The binder covers a patch on the target made of two neighboring kinds of surface. One is helical, where an aromatic tyrosine and tryptophan sit near an acidic aspartate. The other is formed by loops, one rich in lysine and another carrying methionines and a tyrosine. The target is a bacterial YdeI/OmpD-associated family protein, possibly one domain of it, and the binder is a nanobody, a single antibody domain that makes contact mainly through three loops, CDR1 to CDR3. No laboratory measurement backs anything below: the structures and the binding outcomes are all computed predictions.

Target sequence: MGKTGSKLKRERQPMPAFVEKALRKSDLFADYRSRPEYQQNDYLGWINQAKKQETKEKRLQQMLEELEKGGVYMKMSHPASAKQ
Starting nanobody sequence: QVQLQESGGGLVQAGGSLRLSCAVSGIFDDSTMVYWYRQAPGKQRELVAIILLSGSIPYADSAKGRFTISRDNTKNTVYLQMDNLKPEDTAVYYCNAQKEDDDYWGQGTQVTVSS

Folding the sequences together gives this model.
Amino acid sequence: MGKTGSKLKRERQPMPAFVEKALRKSDLFADYRSRPEYQQNDYLGWINQAKKQETKEKRLQQMLEELEKGGVYMKMSHPASAKQ
Amino acid sequence: QVQLQESGGGLVQAGGSLRLSCAVSGIFDDSTMVYWYRQAPGKQRELVAIILLSGSIPYADSAKGRFTISRDNTKNTVYLQMDNLKPEDTAVYYCNAQKEDDDYWGQGTQVTVSS
């Protein structure tokens, strides 16, 4: 549960250290933070839900690719997040 | 263990509607991401719609405005309402559930749209 009046239906997901490290190494942290709050939380929840590190890394790689490309979210077109 | 069973496919004339169902046996809740895919003969499988963890529902451009995905957790079922069907929508439609490290697939249901 978020703070008073949170818009999220689910608890905010913690960002694991390996995810933060990858975002900073790829210079994509600002791109991540520019996404709508639900997308930020969905990416983290999706990664955190996996139990195997291999699965976590695969999901992380997809997030990084979508942030790099812009305009894509979970393999679907998302024009609002296109890079300008 | 999760098992999926699609139903509701069939033959329909262009402009018509169908409602596909995906019955899920096993644990099914908001932590389960659900996808609808389709595969036409000779083509690669394509993603049609997703229910994300947040409840957000993105659609493929080919489906926007015509298809609606929904879920009923009390019935352990996901639906794909398909309206204004076109011959190019002809395909086998598959539901796919993703939970933790695992993906689960149904057997598919054939949708055929005649002109």

Numbering simply counts along each chain as shown, not by an antibody scheme. In the starting model, CDR1 placed M33 on the target's W46, while the backbone of S31 hydrogen-bonded to the target's Q49. CDR2 reached both surfaces: L53 lay against G45 and W46, S54 met Y38 and D42, and I50, L52 and P58 covered the loop from Y73 to M76. In CDR3, E100 and D101 faced the target's lysines K51 and K52. Each mutant below was built on the template, meaning the best design so far, and was compared with it.

### Mutant 1: L52V/S56H

Both swaps fell in CDR2. In the template, here the starting design, L52 rested on the target's Y73 and M74, and S56 sat against Y38. L52V shortened a greasy side chain, while S56H replaced a small polar one with an aromatic ring.

Against the template, L52V/S56H was the likely winner on predicted binding, so both swaps were carried forward. V52 now contacted D42 instead of the loop, H56 stayed on Y38, and the neighboring P58 added contact with Y73. A histidine ring offers Y38 a broader, aromatic partner than serine does, which may have helped, but the two swaps were not separated.

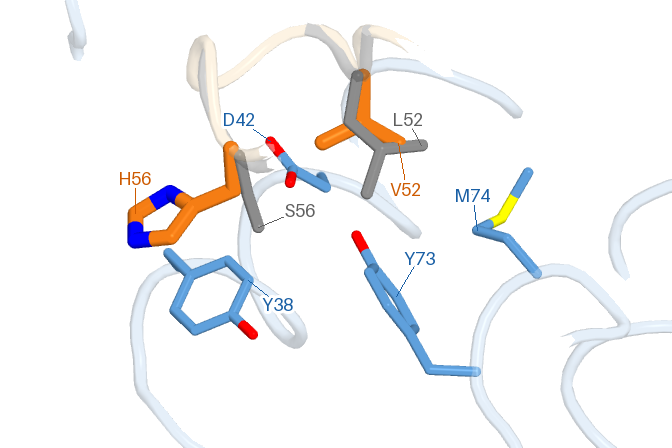
Close-up of L52V/S56H, with the target's Y38, D42, Y73 and M74 in blue, the old side chains in gray and the new ones in orange. Each close-up shows one of several predicted models, with close polar atoms joined by dashes; the description keeps to bonds found in a majority of the models.

### Mutant 2: S31D/P58A

S31, in CDR1, touched the target through its backbone, which hydrogen-bonded to Q49. P58, in CDR2, lay against Y73 and M76. S31D introduced a negative charge, and P58A trimmed the proline to a methyl group.

Swapped into the template, S31D/P58A was predicted to leave binding about the same, and the template stood. D31 kept the backbone bond and formed a salt bridge with the target's R10, while A58 kept M76 but lost Y73. One plausible reading is that the new charge pairing and the lost greasy contact offset each other, though the pair cannot show that.

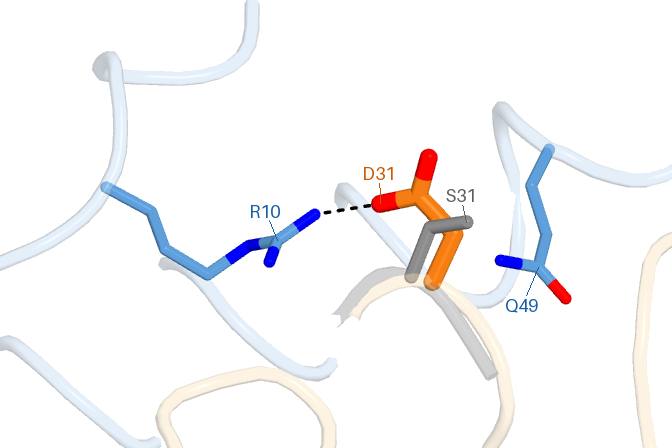
Close-up of S31D, with the target's R10 and Q49.

### Mutant 3: H56A/E100A

This mutant cut two side chains back to alanine. H56 contacted Y38. E100, in CDR3, held Q49 and R59 through backbone hydrogen bonds, and its side chain lay along K51.

With H56A/E100A, the overall complex was predicted to be more loosely bound, so neither swap was kept. A56 still met Y38, and the backbone bonds at position 100 survived, but the contact with K51 disappeared. Losing a negative side chain beside a lysine could account for part of the drop. So could losing the histidine ring, and this pair does not tell them apart.

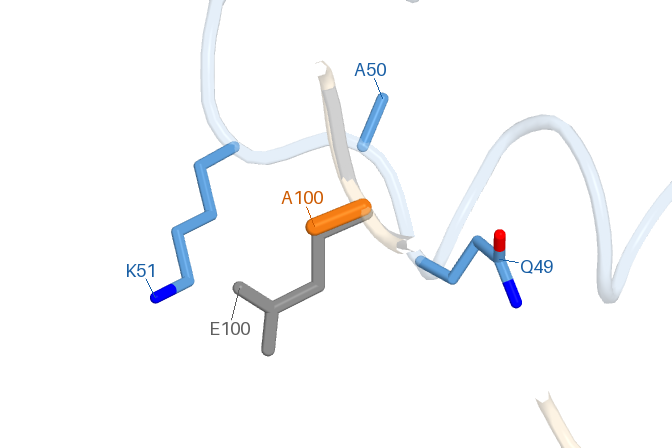
Close-up of E100A, with the target's Q49, A50 and K51.

### Mutant 4: D101Q

D101 was a busy CDR3 residue. It lay against A50, K51, K52 and T55, and its side chain hydrogen-bonded to the backbones of K51 and K52 and to T55. D101Q swapped the acid for a longer, uncharged amide.

The D101Q mutant was predicted to bind the target worse, and the template was unchanged. Q101 left all of those contacts and only grazed R59. The backbone bonds from E100 went too, and a new salt bridge between the binder's D102 and the target's K58 did not make up the difference. The likely reason is the loss of a compact negative charge beside lysines.

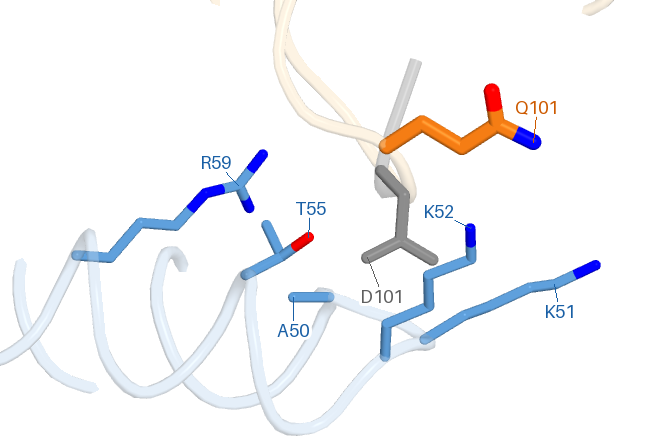
Close-up of D101Q, with the target's A50, K51, K52, T55 and R59.

### Mutant 5: D101N

The same aspartate, with the same contacts to A50, K51, K52 and T55, was next swapped for asparagine. D101N nearly preserves size and shape while removing the charge.

In this computational screen, D101N was predicted to weaken binding by a large margin, so D101 stayed. Yet N101 kept its hydrogen bonds to the backbones of K51 and K52 and to T55, and still lay against both lysines, giving up only its packing on A50 and T55. With so much of the contact pattern intact, the missing negative charge is the natural suspect.

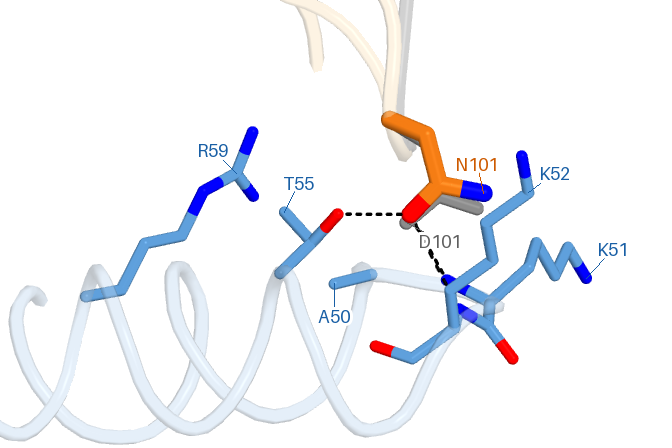
Close-up of D101N, with the target's A50, K51, K52, T55 and R59.

### Mutant 6: D101S

D101S tested a shorter side chain at this position, one that can still hydrogen-bond but carries no charge. The residue it replaced still bridged A50, K51, K52 and T55.

Were the binder to take on D101S, the predicted result would be a loss of binding, so the aspartate was retained again. S101 made only slight contact with R59, and the backbone bond from E100 to Q49 was lost. Elsewhere, V52 moved from D42 to M74. Serine is probably too short, as well as uncharged, to replace what aspartate did among the lysines.

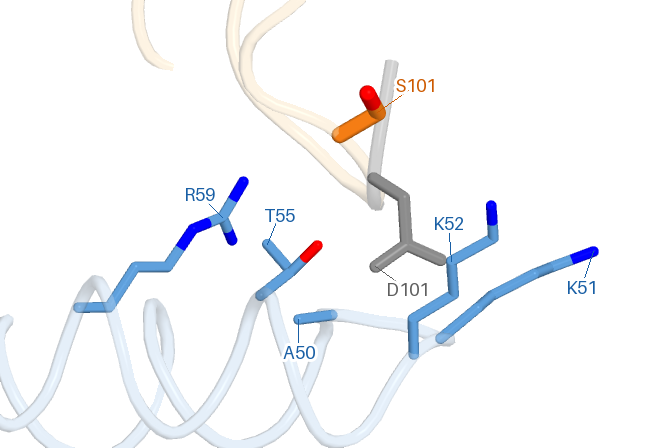
Close-up of D101S, with the target's A50, K51, K52, T55 and R59.

### Mutant 7: S54W/H56W

Here two CDR2 residues both became tryptophan, the largest side chain. S54 touched Y38 and hydrogen-bonded to D42 through both its backbone and its side chain. H56 sat on Y38.

Against the template, S54W/H56W was the likely loser on predicted binding, and by a wide margin; neither swap was kept. The model could not place the mutant reliably against the target, so no new contacts can be read from it. Two bulky rings may simply be too much for this part of the interface, and S54W also removes the hydroxyl that bonded to D42.

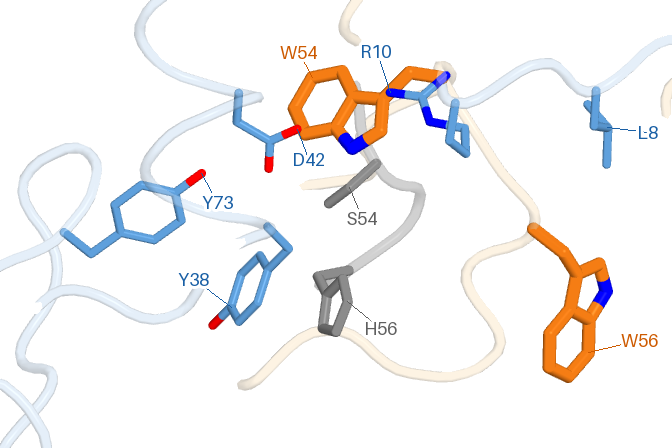
Close-up of S54W/H56W, laid onto the earlier design's pose, with the target's L8, R10, Y38, D42 and Y73.

### Mutant 8: L53D

L53, in CDR2, pressed its side chain on G45 and W46 of the target's helical surface, while its backbone hydrogen-bonded to R10. L53D exchanged that greasy group for a negative charge.

Swapped into the template, the L53D change was predicted to impair binding severely, and L53 remained. D53 formed a salt bridge with R10, but it also sat close to the target's D42, which carries the same charge, and it lost G45 and W46. Repulsion from D42 and the missing greasy contact probably outweighed the gain at R10.

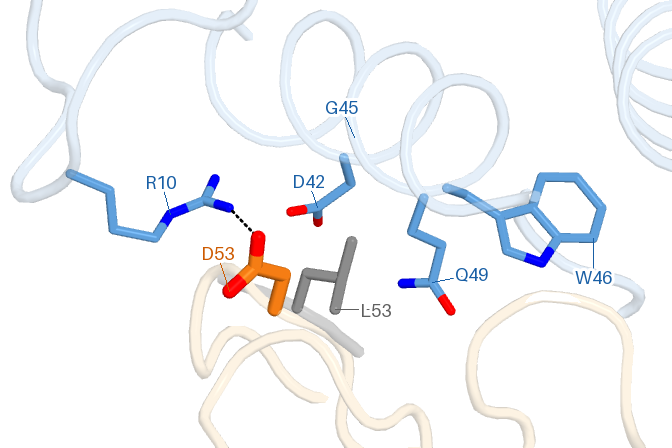
Close-up of L53D, with the target's R10, D42, G45, W46 and Q49.

### Mutant 9: P58L

P58, near the end of CDR2, lay against the target's Y73 and M76. P58L kept the position greasy but gave it a longer, more flexible side chain.

With P58L, the overall complex was predicted to be more tightly bound, and the swap joined the template. L58 touched the same Y73 and M76. Meanwhile M33 picked up contact with M74, and V52 let go of D42. Leucine probably suits this oily loop by offering it more greasy surface.

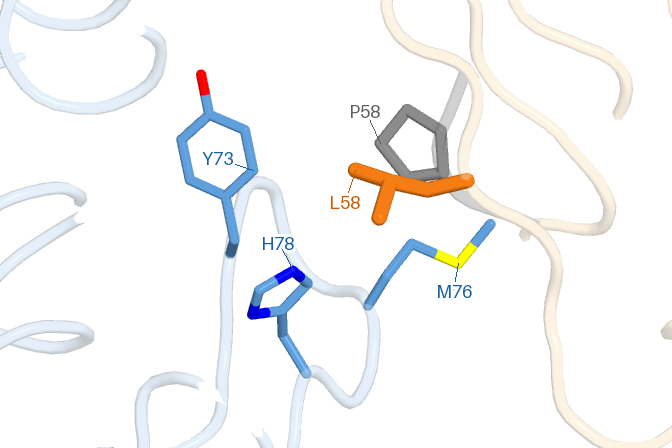
Close-up of P58L, with the target's Y73, M76 and H78.

### Mutant 10: L53F/E100T

L53 was still packed on G45 and W46. E100 held Q49 and R59 through its backbone, with its side chain along K51. L53F brought in an aromatic ring, and E100T a small, uncharged side chain.

The L53F/E100T mutant was predicted to bind the target worse, so both original residues stayed. F53 spread over R10, D42 and G45 but lost W46, and S54 lost its contact with Y38. T100 kept the backbone bonds but not K51. The larger ring may have fitted poorly where leucine had sat, though E100T could share the blame.

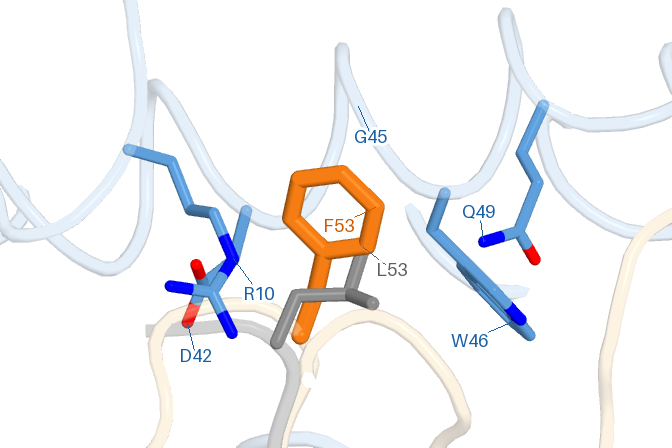
Close-up of L53F, with the target's R10, D42, G45, W46 and Q49.

### Mutant 11: V52P

By this stage V52, in the middle of CDR2, rested on the target's Y73. V52P replaced it with proline, which is also greasy but has a rigid ring that restrains the backbone.

In this computational screen, V52P was predicted to weaken binding, and valine was kept. P52 made only faint contact with D42 and Y73. Proline's stiffness probably kept the loop from settling as it had with valine.

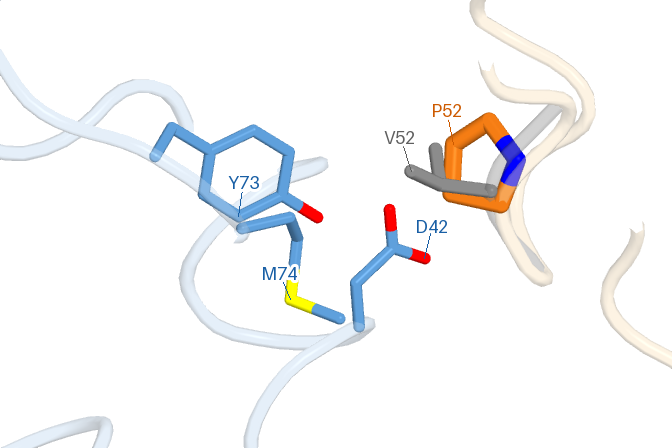
Close-up of V52P, with the target's D42, Y73 and M74.

### Mutant 12: L53R

L53, still against G45 and W46, was now swapped for arginine, which is long and positively charged.

Were the binder to take on L53R, the predicted result would be a loss of binding; the template kept its leucine. R53 held on to G45 but lost W46, while L47, a framework residue outside the CDRs, gained contact with K75. The simplest inference is that a charged side chain is a poor substitute for a greasy one beside W46.

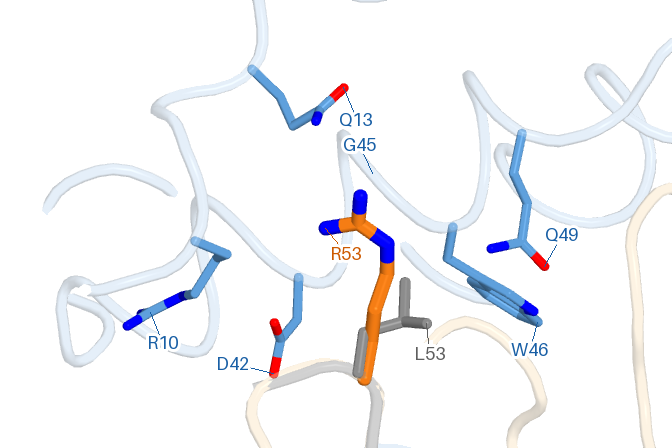
Close-up of L53R, with the target's R10, Q13, D42, G45, W46 and Q49.

### Mutant 13: H56A/K99R

H56 contacted Y38, and K99, in CDR3, only brushed Q49. H56A removed the ring, whereas K99R kept the positive charge on a different side chain.

Against the template, H56A/K99R was a likely tie on predicted binding, so neither swap was adopted. A56 still met Y38, R99 touched Q49 as lightly as lysine had, and L58 gained contact with H78. The largely preserved contacts fit a tie, although opposite effects of the two swaps could also be hidden in it.

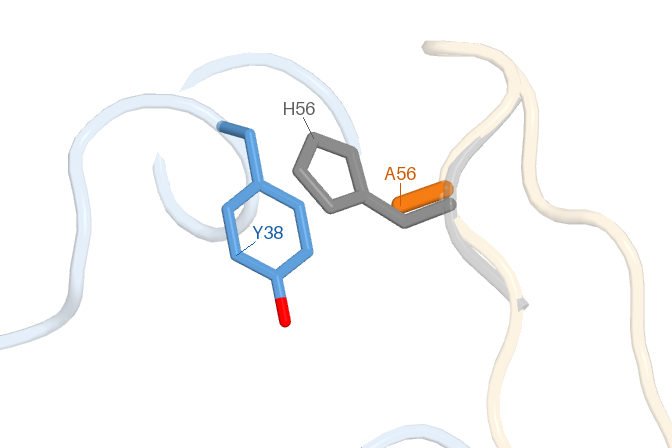
Close-up of H56A, with the target's Y38.

### Mutant 14: M33I/K99R

M33, in CDR1, lay on W46 and M74, while K99 brushed Q49. M33I exchanged a long, flexible greasy side chain for a stiffer, branched one. K99R again kept the positive charge.

Swapped into the template, M33I/K99R was predicted to boost binding, and both swaps were carried forward. I33 stayed on W46 but lost M74, and R99 still only skimmed Q49. L47 gained K75, while I50 lost M76. These mixed contacts do not explain the gain. Isoleucine's lower flexibility may have helped, but K99R came along with it.

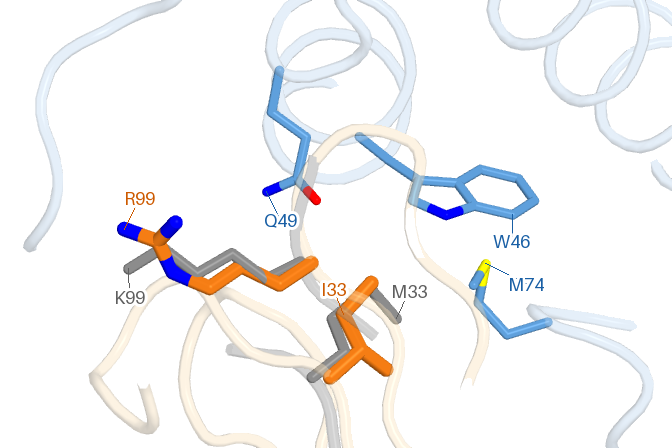
Close-up of M33I/K99R, with the target's W46, Q49 and M74.

### Mutant 15: S54T/Y59L

S54 kept its place on Y38 and its backbone and side-chain hydrogen bonds to D42. Y59, at the end of CDR2, lightly touched M76. S54T added a methyl group while keeping the hydroxyl, and Y59L replaced an aromatic ring with a smaller greasy group.

With S54T/Y59L, the overall complex was predicted to be much more loosely bound, and neither swap was kept. Still, T54 retained both kinds of bond to D42 and added contact with R10, and L59 touched M76 as faintly as before. The contacts give no explanation for so large a drop, nor do they show which swap caused it.

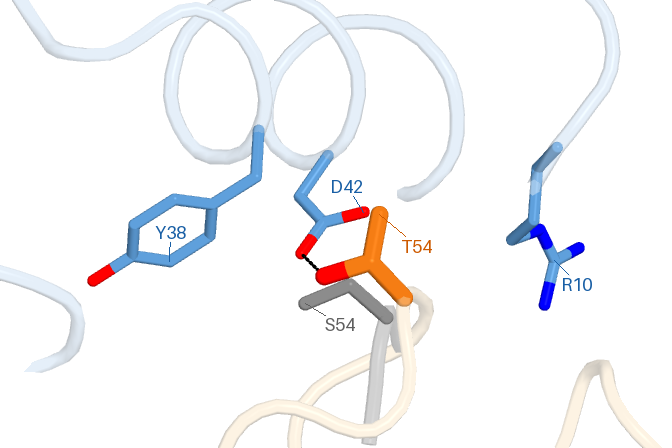
Close-up of S54T, with the target's R10, Y38 and D42.

### Mutant 16: Q98E

Q98, at the start of the CDR3 contact region, hydrogen-bonded to the target's W46. Q98E kept nearly the same shape but added a negative charge.

The Q98E mutant was predicted to bind the target about as well, so glutamine stayed. E98 kept the bond to W46, packed on W46 and R59, and formed a salt bridge with R59. The extra pairing brought no predicted gain, possibly because stripping water from both charges cost as much as the bridge returned.

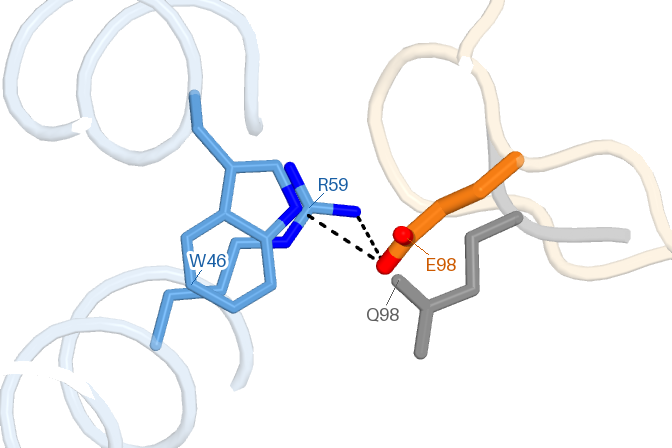
Close-up of Q98E, with the target's W46 and R59.

### Mutant 17: S31K/E100A

S31 and E100 both reached the target through their backbones: S31 to Q49, and E100 to Q49 and R59. S31K added a long positive side chain, and E100A removed a negative one.

In this computational screen, S31K/E100A was predicted to leave binding about unchanged, and the template stood. Every one of those backbone bonds remained. That fits the tie, since neither swap disturbed the contacts these residues were making.

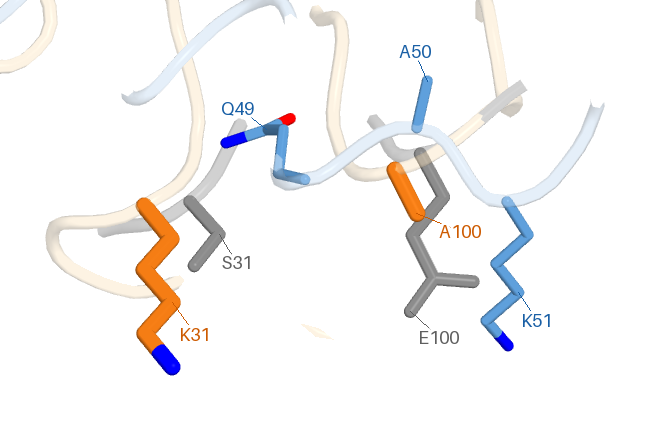
Close-up of S31K/E100A, with the target's Q49, A50 and K51.

### Mutant 18: E100A

E100A was then made alone. In this template the glutamate's listed contacts were its backbone hydrogen bonds to Q49 and R59; its side chain no longer lay on K51.

Were the binder to take on E100A, the predicted result would be essentially no change in binding, so E100 stayed. A100 made the same backbone bonds. The side chain therefore appears dispensable in this template, probably because the backbone does the work.

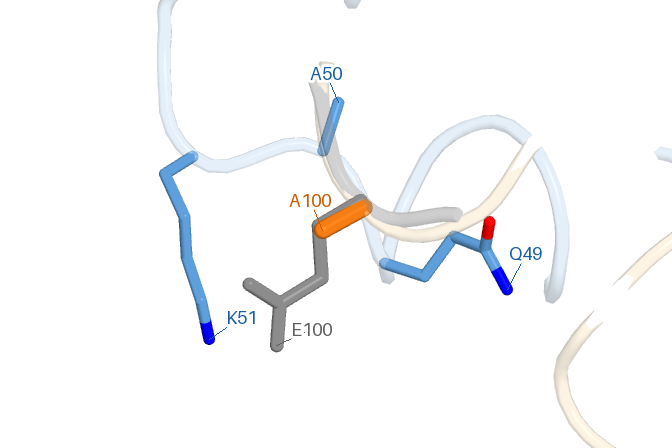
Close-up of E100A, with the target's Q49, A50 and K51.

### Mutant 19: Y35W/Y59R

Y35, in CDR1, and Y59, in CDR2, were both marginal, lightly touching M74 and M76 respectively. Y35W enlarged one aromatic ring, and Y59R replaced the other with a positive charge.

Against the template, Y35W/Y59R was the likely loser on predicted binding, and both tyrosines stayed. W35 packed more fully on M74, while R59 touched M76 no more than tyrosine had. The added M74 contact did not rescue the mutant. A charge beside a greasy methionine is a plausible drawback, but the swaps were not tested apart.

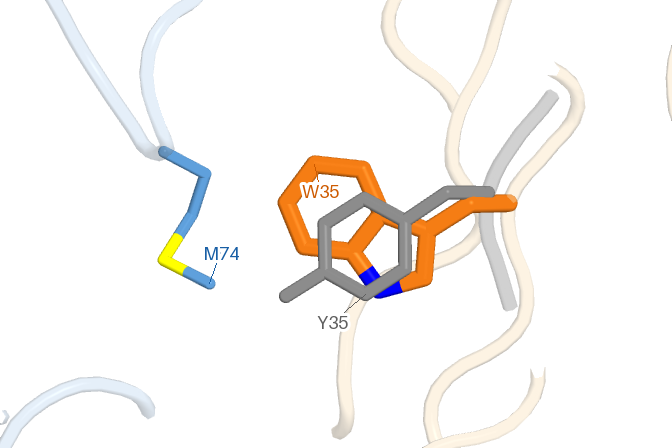
Close-up of Y35W, with the target's M74.

### The best design

The best design was the template left by M33I/K99R, which combined L52V, S56H, P58L, M33I and K99R. It was predicted to bind far better than the starting nanobody.

Best design sequence: QVQLQESGGGLVQAGGSLRLSCAVSGIFDDSTIVYWYRQAPGKQRELVAIIVLSGHILYADSAKGRFTISRDNTKNTVYLQMDNLKPEDTAVYYCNAQREDDDYWGQGTQVTVSS

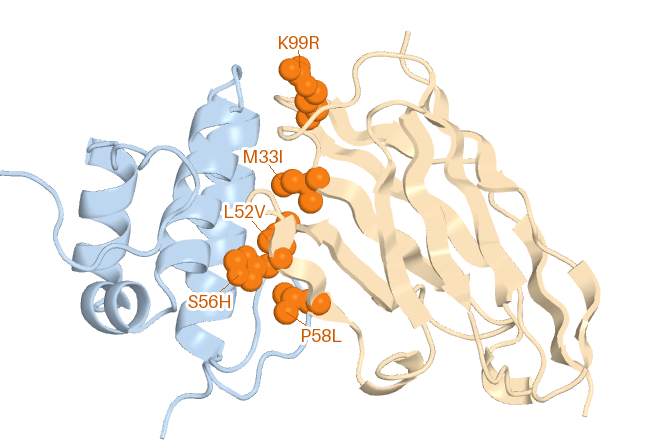
The whole final complex, with the target in pale blue, the binder in pale orange, and the side chains that differ from the start shown as orange spheres.

### What this target wants from a binder

The clearest lesson lies among the lysines. At position 101 the predictions favored aspartate over glutamine, asparagine and serine. Asparagine kept most of the contacts and still fell far behind, so a short side chain with a negative charge looks important beside K51 and K52.

Next to W46, the predictions favored leucine at position 53. Aspartate and arginine each did worse alone, and phenylalanine did worse alongside E100T. Position 33 also faces W46, and isoleucine looked favorable there, though it arrived with K99R.

Against the loop from Y73 to M76, a greasy CDR2 surface was favored. Leucine at position 58 helped on its own. Valine at position 52 came in with S56H, and proline there did worse. Serine at position 54, bonded to D42, is best left alone, since both mutants that changed it fell far behind, though each carried a second swap. Histidine at position 56 belonged to a winning pair, but its own value remains unsettled.

Other positions were more forgiving. The side chain of E100 could be removed from the later template at no predicted cost, and position 31 tolerated changes within tied pairs. New salt bridges to R10 or R59 never brought a predicted gain, so an added charge pair should not be counted as an improvement in itself. What the predictions favor avoiding is a charge in place of leucine beside W46, the loss of the negative charge at position 101, and paired tryptophans at positions 54 and 56.